The target is a DprA winged helix domain-containing protein from an Acidobacteriota bacterium, possibly just one domain of it: MRLALTPETGAESPGAQTASLFQEPSLSPHEKKIYKVLKADEAMHLDEIIEKLELELSSSEIFAAMFELELAGKVKQRPGKNFVRSFSLTCF

The starting design is a 93-residue minibinder: MFFFEVEEVLEELEELEGEAGEDLRALLRVIRKVMRRVPRSREHAEDRVERLIEMVRFFYEYQKRRGKDVDDRAFRRLLRILDRIIEILRRRN

Predicted complex (target, then binder):
């Protein structure tokens, strides 16, 4: 017969491990400008997005921010160079 | 940690970034930042790179339409690098 070995490590109580584990990062200033131009429920063509912002941002700034937004799941690409706001989660 | 095959691609992107003009360099910084993130799955990683390829083409076409002095060689090299990533990802599907 063997003695039972029971670890006495107390289980840590499920605490306030909450929404902070999956916190949405804030948008950069350039990303905010693009996001505000987009519509929540209607796709916008890339050329229109650029036209609305070309006096404020350089083309490289616009495309870089668009990359970040799309890859973060904040913007979704639709056929024909169209983009729409999205709430897709980047990580869960 | 990154997979060794992807690490070689990241080195090529870094080399291209050092040679690129200011406009393309901003885009390359974002691409490198994104490629360091661990994807949820191979399919997610493949989709991510396909979206990058499309955005790079959109940027190239836009610059050509605006009459900018576009570095065709740098763009072709970037697209070849991204295509290689796609091939790596597809081999293990």
């Amino acid at each position: 017969m063997r003695l039972a070995l029971t670890p006495e490590t107390g289980a840590e109580s499920p605490g306030a491990q909450t929404a902070s584990l999956f916190q949405e990062p804030s948008l950069s200033p350039h990303e905010k400008k693009i996001y505000k131009v987009l519509k929540a429920d209607e796709a916008m063509h890339l050329d229109e997005i650029i036209e609305k912002l070309e006096l404020e941002l350089s083309s490289s700034e616009i495309f870089a921010a668009m990359f970040e937004l799309e890859l973060a799941g904040k913007v979704k690409q639709r056929p024909g160079k169209n983009f729409v706001r999205s709430f897709s989660l980047t990580c869960f | 940690m990154f997979f060794f095959e992807v690490e070689e691609v990241l080195e090529e992107l870094e080399e291209l970034e050092g040679e690129a003009g200011e406009d393309l360099r901003a885009l390359l910084r974002v691409i490198r930042k994104v490629m360091r993130r661990v994807p949820r799955s191979r399919e997610h990683a493949e989709d991510r790179v396909e979206r990058l390829i499309e955005m790079v083409r959109f940027f190239y076409e836009y610059q050509k339409r605006r009459g900018k002095d576009v570095d065709d060689r740098a763009f072709r090299r970037l697209l070849r690098i991204l295509d290689r990533i796609i091939e790596i990802l597809r081999r293990r599907n």

The site is mostly helical. The target's Phe63, Ala64, Phe67 and Leu71 form a hydrophobic strip, bordered by Ser60, Gln77, Lys81 and the acidic Glu61, Glu68 and Glu70. The binder lays its second and third helices across it. All structures here are predicted, and every verdict on binding is computed from them, not measured. Each trial alters the best design so far, called the template.

Trial 1 makes two changes in the binder's third helix: Asp47 to Phe and Phe58 to Trp. Asp47 has no stable contact, while Phe58 rests against the target's Leu46, Phe63, Lys81 and Phe83. The result is a predicted gain, and both changes enter the template. Trp58 keeps the target's Lys81 and Phe83 but trades the other two for Gln77, which also gains a hydrogen bond from binder Arg51. Phe47 finds no steady partner. The broader tryptophan ring may suit this edge of the site, but neither change can be credited alone.

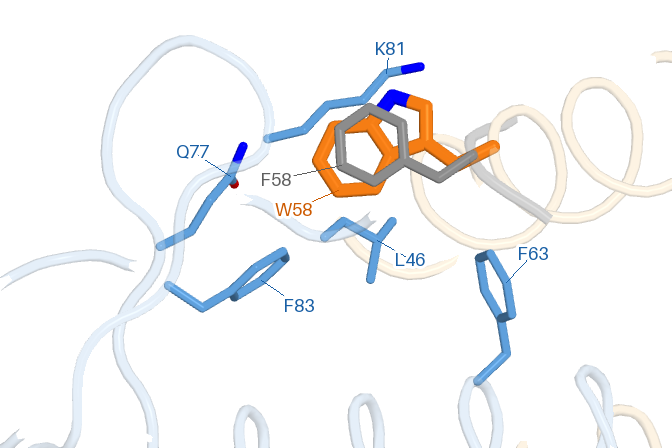
Phe58 to Trp, with the old side chain in gray, the new one in orange, and the target's Leu46, Phe63, Gln77, Lys81 and Phe83 in blue. Here and below, any dashes link polar atoms that lie close in one sampled model; the discussion ignores those that don't recur across predictions.

Trial 2 changes Glu22 to Asp in the binder's second helix, where the glutamate only grazes the target's Ser60. Predicted binding is about the same, so the template stays. The shorter acid has no lasting contact, but there was probably little to lose.

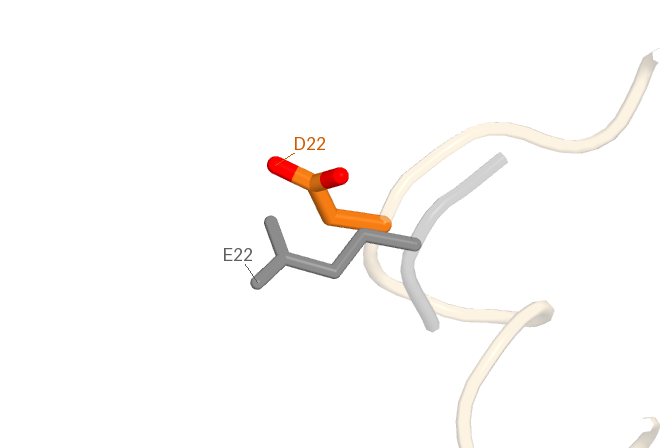
Glu22 to Asp, with no target residue near enough to draw.

Trial 3 pairs Arg51 to Lys with Met55 to Ala in the third helix. Arg51 forms a salt bridge with the target's Glu70 and a hydrogen bond to its Gln77, while Met55 lies against the target's Met66 and Phe67. This design is predicted to bind far worse. Lysine keeps both polar links, but alanine merely brushes the target's Phe63. Lost hydrophobic packing is a plausible cause, though the lysine may contribute.

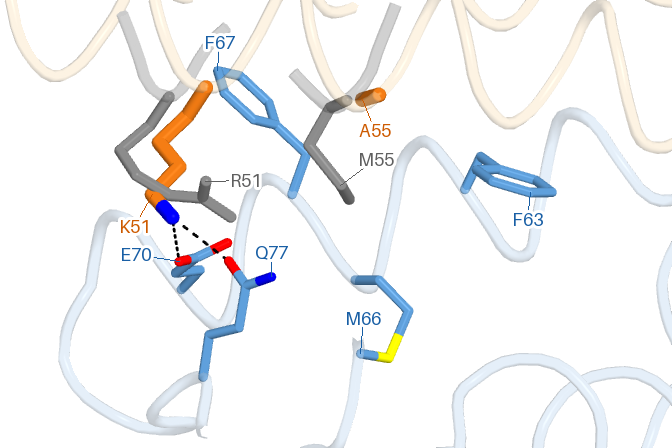
Arg51 to Lys and Met55 to Ala, beside the target's Phe63, Met66, Phe67, Glu70 and Gln77.

Trial 4 changes Met55 to Glu, again replacing the side chain that covers the target's Met66 and Phe67. It is a poorer predicted binder. The glutamate still touches Phe67 and makes polar links to the target's Gln77 and Lys81, but binder Arg51 and Trp58 both lose Gln77. The new links apparently do not repay that disruption and the cost of putting a charge against a greasy surface.

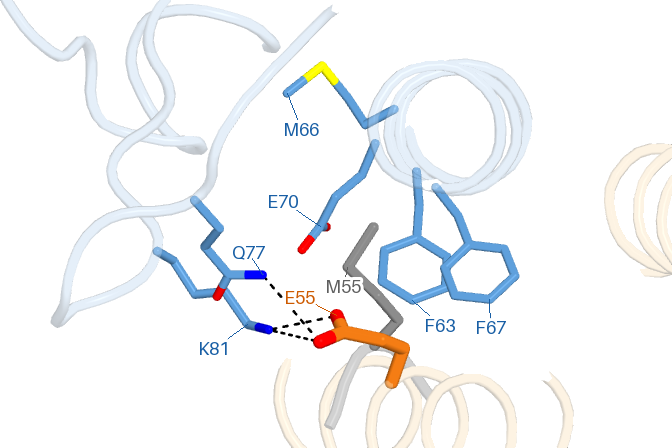
Met55 to Glu, among target residues including Phe67, Gln77 and Lys81.

Trial 5 turns to the second helix with Leu27 to Gly, at a position that leans on the target's Ala64. The change is predicted to weaken binding. Glycine makes no steady contact, and its flexibility may also loosen the helix.

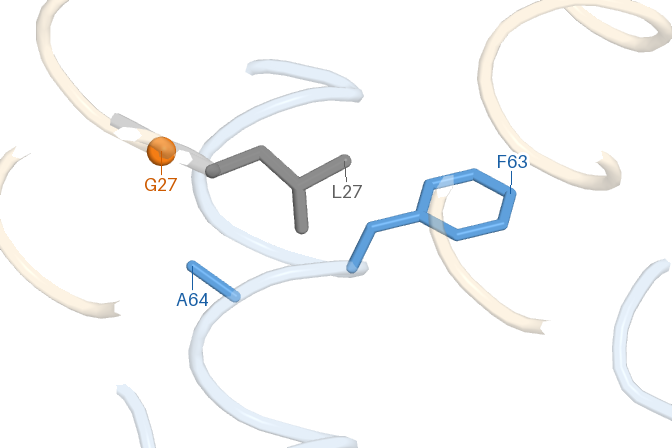
Leu27 to Gly, near the target's Phe63 and Ala64.

Trial 6 changes the neighbouring Ala26 to Thr. The alanine only just reaches the target's Ser60 and Ala64. This design is more likely to bind, by the model, and becomes the template. Threonine settles against the target's Ser60 and Glu61, suggesting that a slightly larger, partly polar side chain fills spare room at this polar rim.

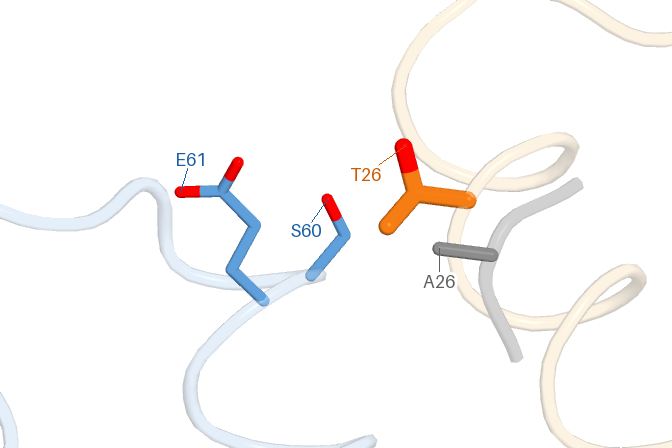
Ala26 to Thr, with the target's Ser60 and Glu61.

Trial 7 combines Leu27 to Glu with Arg51 to Lys. In the template, the leucine touches the target's Phe63 and Ala64, and the arginine engages its Glu70 and Gln77. A large predicted loss follows. Lysine again keeps the arginine's partners, whereas glutamate barely reaches Phe63. Swapping a hydrophobic contact for a charge looks costly, although the two changes are not separated.

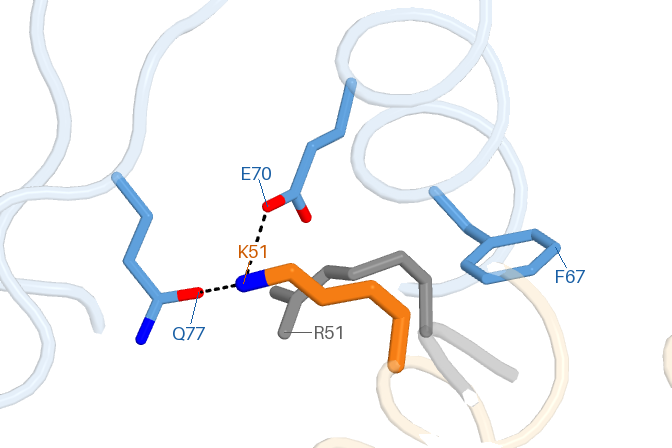
Arg51 to Lys, with the target's Phe67, Glu70 and Gln77.

Trial 8 changes Leu52 to Lys, where the third helix meets the target's Phe67. The design is a much poorer predicted binder. Lysine retains that contact and adds a salt bridge to the target's Glu70, but binder Val34, Arg37 and Arg48 lose their respective contacts with the target's Phe67, Glu68 and Leu71. A long, charged side chain here probably unsettles the surrounding packing.

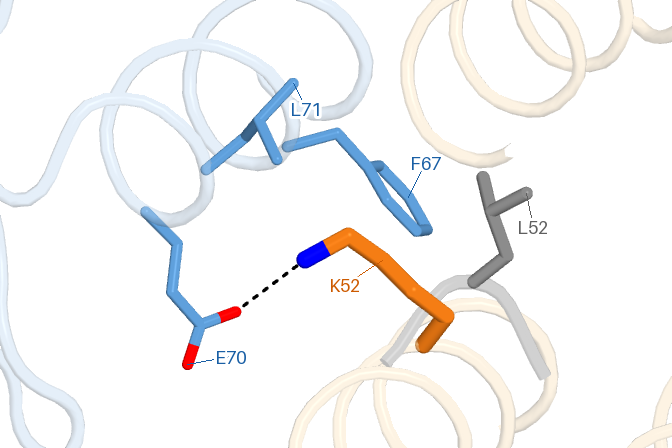
Leu52 to Lys, beside the target's Phe67, Glu70 and Leu71.

Trial 9 changes Val30 to Ser in the second helix, where valine sits against the target's Ala64 and Glu68. The prediction hardly moves, and the template keeps valine. Serine holds on to Ala64 and hydrogen bonds to Glu68, which may offset its smaller packing surface.

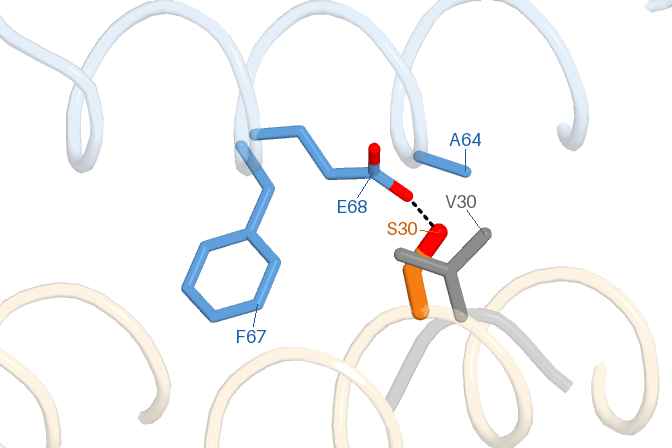
Val30 to Ser, facing the target's Ala64, Phe67 and Glu68.

Trial 10 changes Arg51 to Leu, replacing the partner of the target's Glu70 and Gln77. The design is predicted to bind worse. Leucine lies against the target's Phe67, Glu70 and Leu71 but can form neither the salt bridge nor the hydrogen bond. Those polar links seem to be worth more than the added packing.

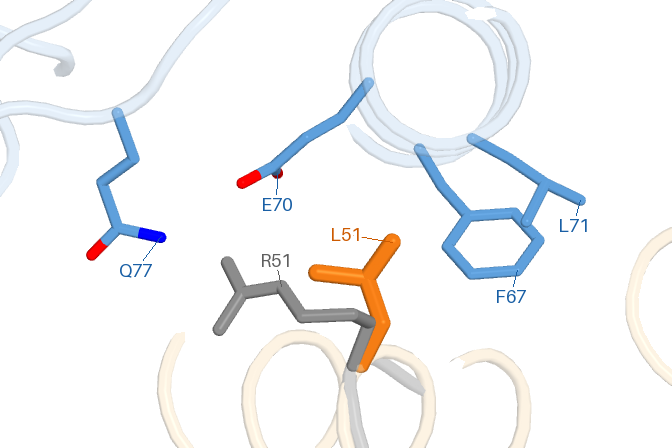
Arg51 to Leu, with the target's Phe67, Glu70, Leu71 and Gln77.

Trial 11 joins Leu27 to Ala with Val30 to Thr. Both original residues touch the target's Ala64, with the leucine also on its Phe63 and the valine on its Glu68. Together the changes are predicted to weaken binding sharply. Alanine has no stable contact, and threonine keeps only Ala64. Since binder position 30 tolerates serine, the missing leucine is the likelier cause.

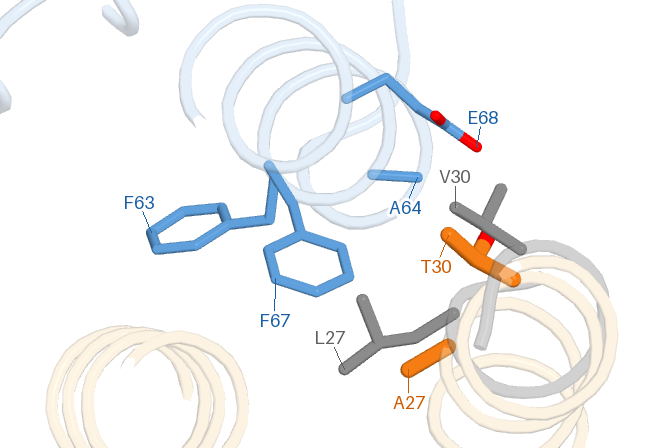
Leu27 to Ala and Val30 to Thr, opposite the target's Phe63, Ala64, Phe67 and Glu68.

Trial 12 changes Arg40 to Tyr in a binder loop and Arg48 to Tyr in the third helix. The first skims the target's Thr90, and the second rests on its Leu71. By the model, this design is far less likely to bind. Tyr48 still meets Leu71, Tyr40 has no steady partner, and binder Met55 loses the target's Phe63. Removing two positive charges near an acidic site may matter, but the contacts do not explain so large a drop.

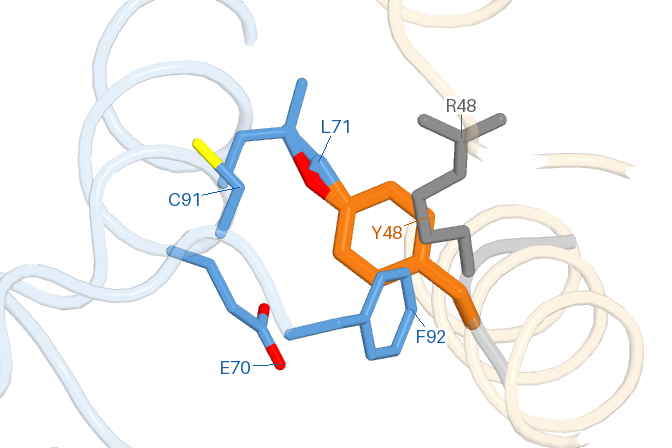
Arg48 to Tyr, with the old binder laid onto the new pose, near the target's Glu70, Leu71, Cys91 and Phe92.

Trial 13 changes Met1 to His at the binder's tip, which has no lasting contact with the target. Predicted binding is essentially unchanged, and the template stands. Histidine makes no steady contact either, which is probably why.

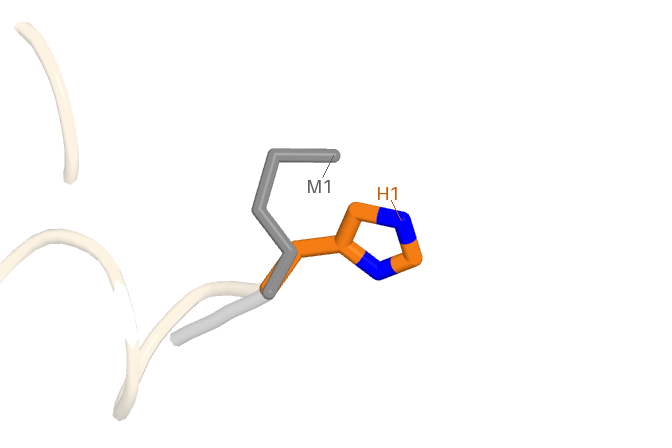
Met1 to His, with no target residue close enough to show.

Trial 14 changes Leu52 to Ala, returning to a position that touches the target's Phe67. The design is predicted to bind better and becomes the template. Alanine still reaches Phe67, while binder Asp23 gains a hydrogen bond to the target's Ser60 and binder Leu27 shifts from the target's Ala64 to Ser60. A small, nonpolar side chain may let the helices settle in a way that neither leucine nor lysine allows.

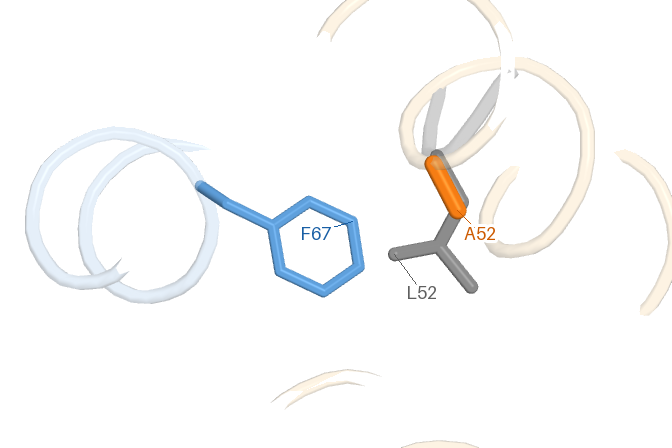
Leu52 to Ala, next to the target's Phe67.

Trial 15 makes two third-helix changes, His44 to Arg and Arg48 to Ala. The histidine has no stable contact, and Arg48 lies on the target's Leu71. There is no clear predicted gain or loss, so neither is kept. Arg44 finds no partner and Ala48 still touches Leu71, suggesting that this contact does not need a long side chain.

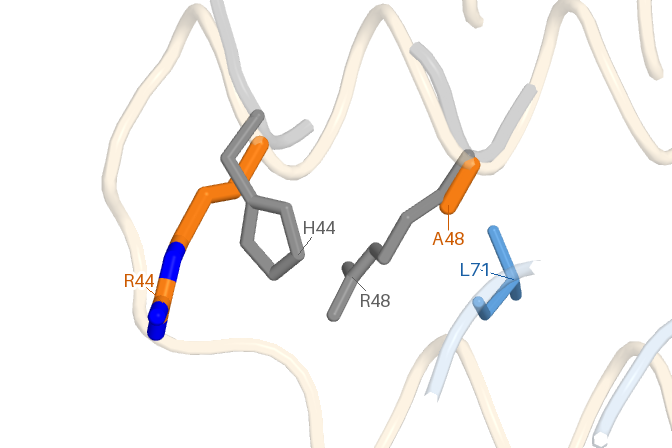
His44 to Arg and Arg48 to Ala, with the target's Leu71.

Trial 16 repeats Val30 to Ser on the newer template, where valine touches the target's Ala64, Phe67 and Glu68. It is again predicted to bind about as well, and valine stays. Serine gives up Phe67 but hydrogen bonds to Glu68, apparently an even trade.

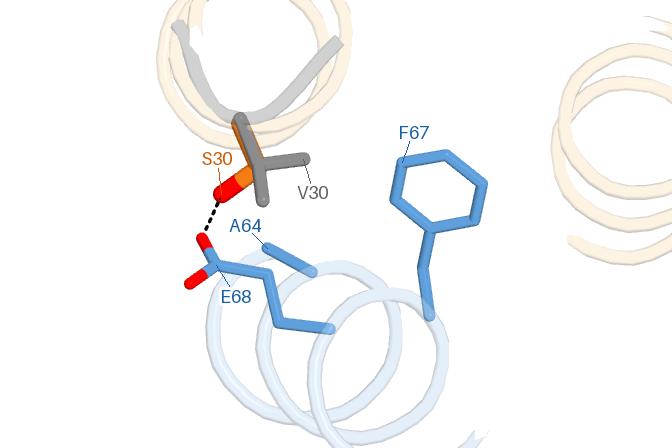
Val30 to Ser, with the old binder laid onto the new pose, beside the target's Ala64, Phe67 and Glu68.

Trial 17 makes the His44 to Arg change alone, at a binder position with no steady target contact. Predicted binding stays level, and the template is retained. Arginine also fails to engage the target, which suggests that the two changes in trial 15 are each roughly neutral.

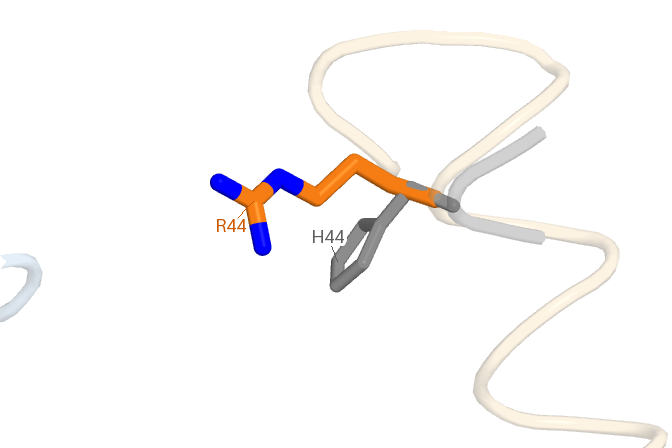
His44 to Arg, with no target residue within drawing range.

The best design is the one from trial 14, carrying Ala26 to Thr, Asp47 to Phe, Leu52 to Ala and Phe58 to Trp. It is a far better predicted binder than the start, with a confidently modelled interface: MFFFEVEEVLEELEELEGEAGEDLRTLLRVIRKVMRRVPRSREHAEFRVERAIEMVRWFYEYQKRRGKDVDDRAFRRLLRILDRIIEILRRRN

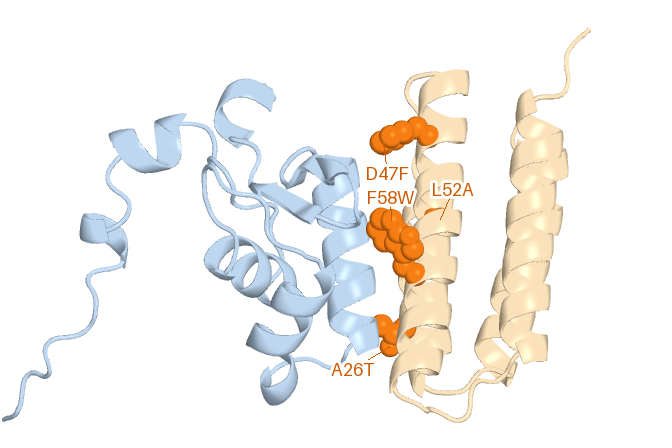
The final complex, with the target in pale blue, the binder in pale orange, and side chains that differ from the start as orange spheres.

The predictions favor a binder that covers the target's hydrophobic strip with nonpolar side chains of the right size: leucine at binder position 27, methionine at 55 and a small alanine at 52. The binder's Val34, Phe59 and Tyr62 extend that cover, though they are never varied. Its Trp58 and Phe47 are favored as a pair, with Phe47 reaching the target's Leu71 in the final model.

Around the rim, the predictions favor polar partners: binder Thr26 against the target's Ser60 and Glu61, and binder Arg51 linking the target's Glu70 and Gln77. Binder position 30 accepts valine or serine. The changes to avoid are shrinking or charging positions 27 and 55, putting lysine at 52, removing the polar links at 51, and placing tyrosines at both 40 and 48. On the hydrophobic strip, a charged replacement is predicted to weaken binding even when it makes a new salt bridge.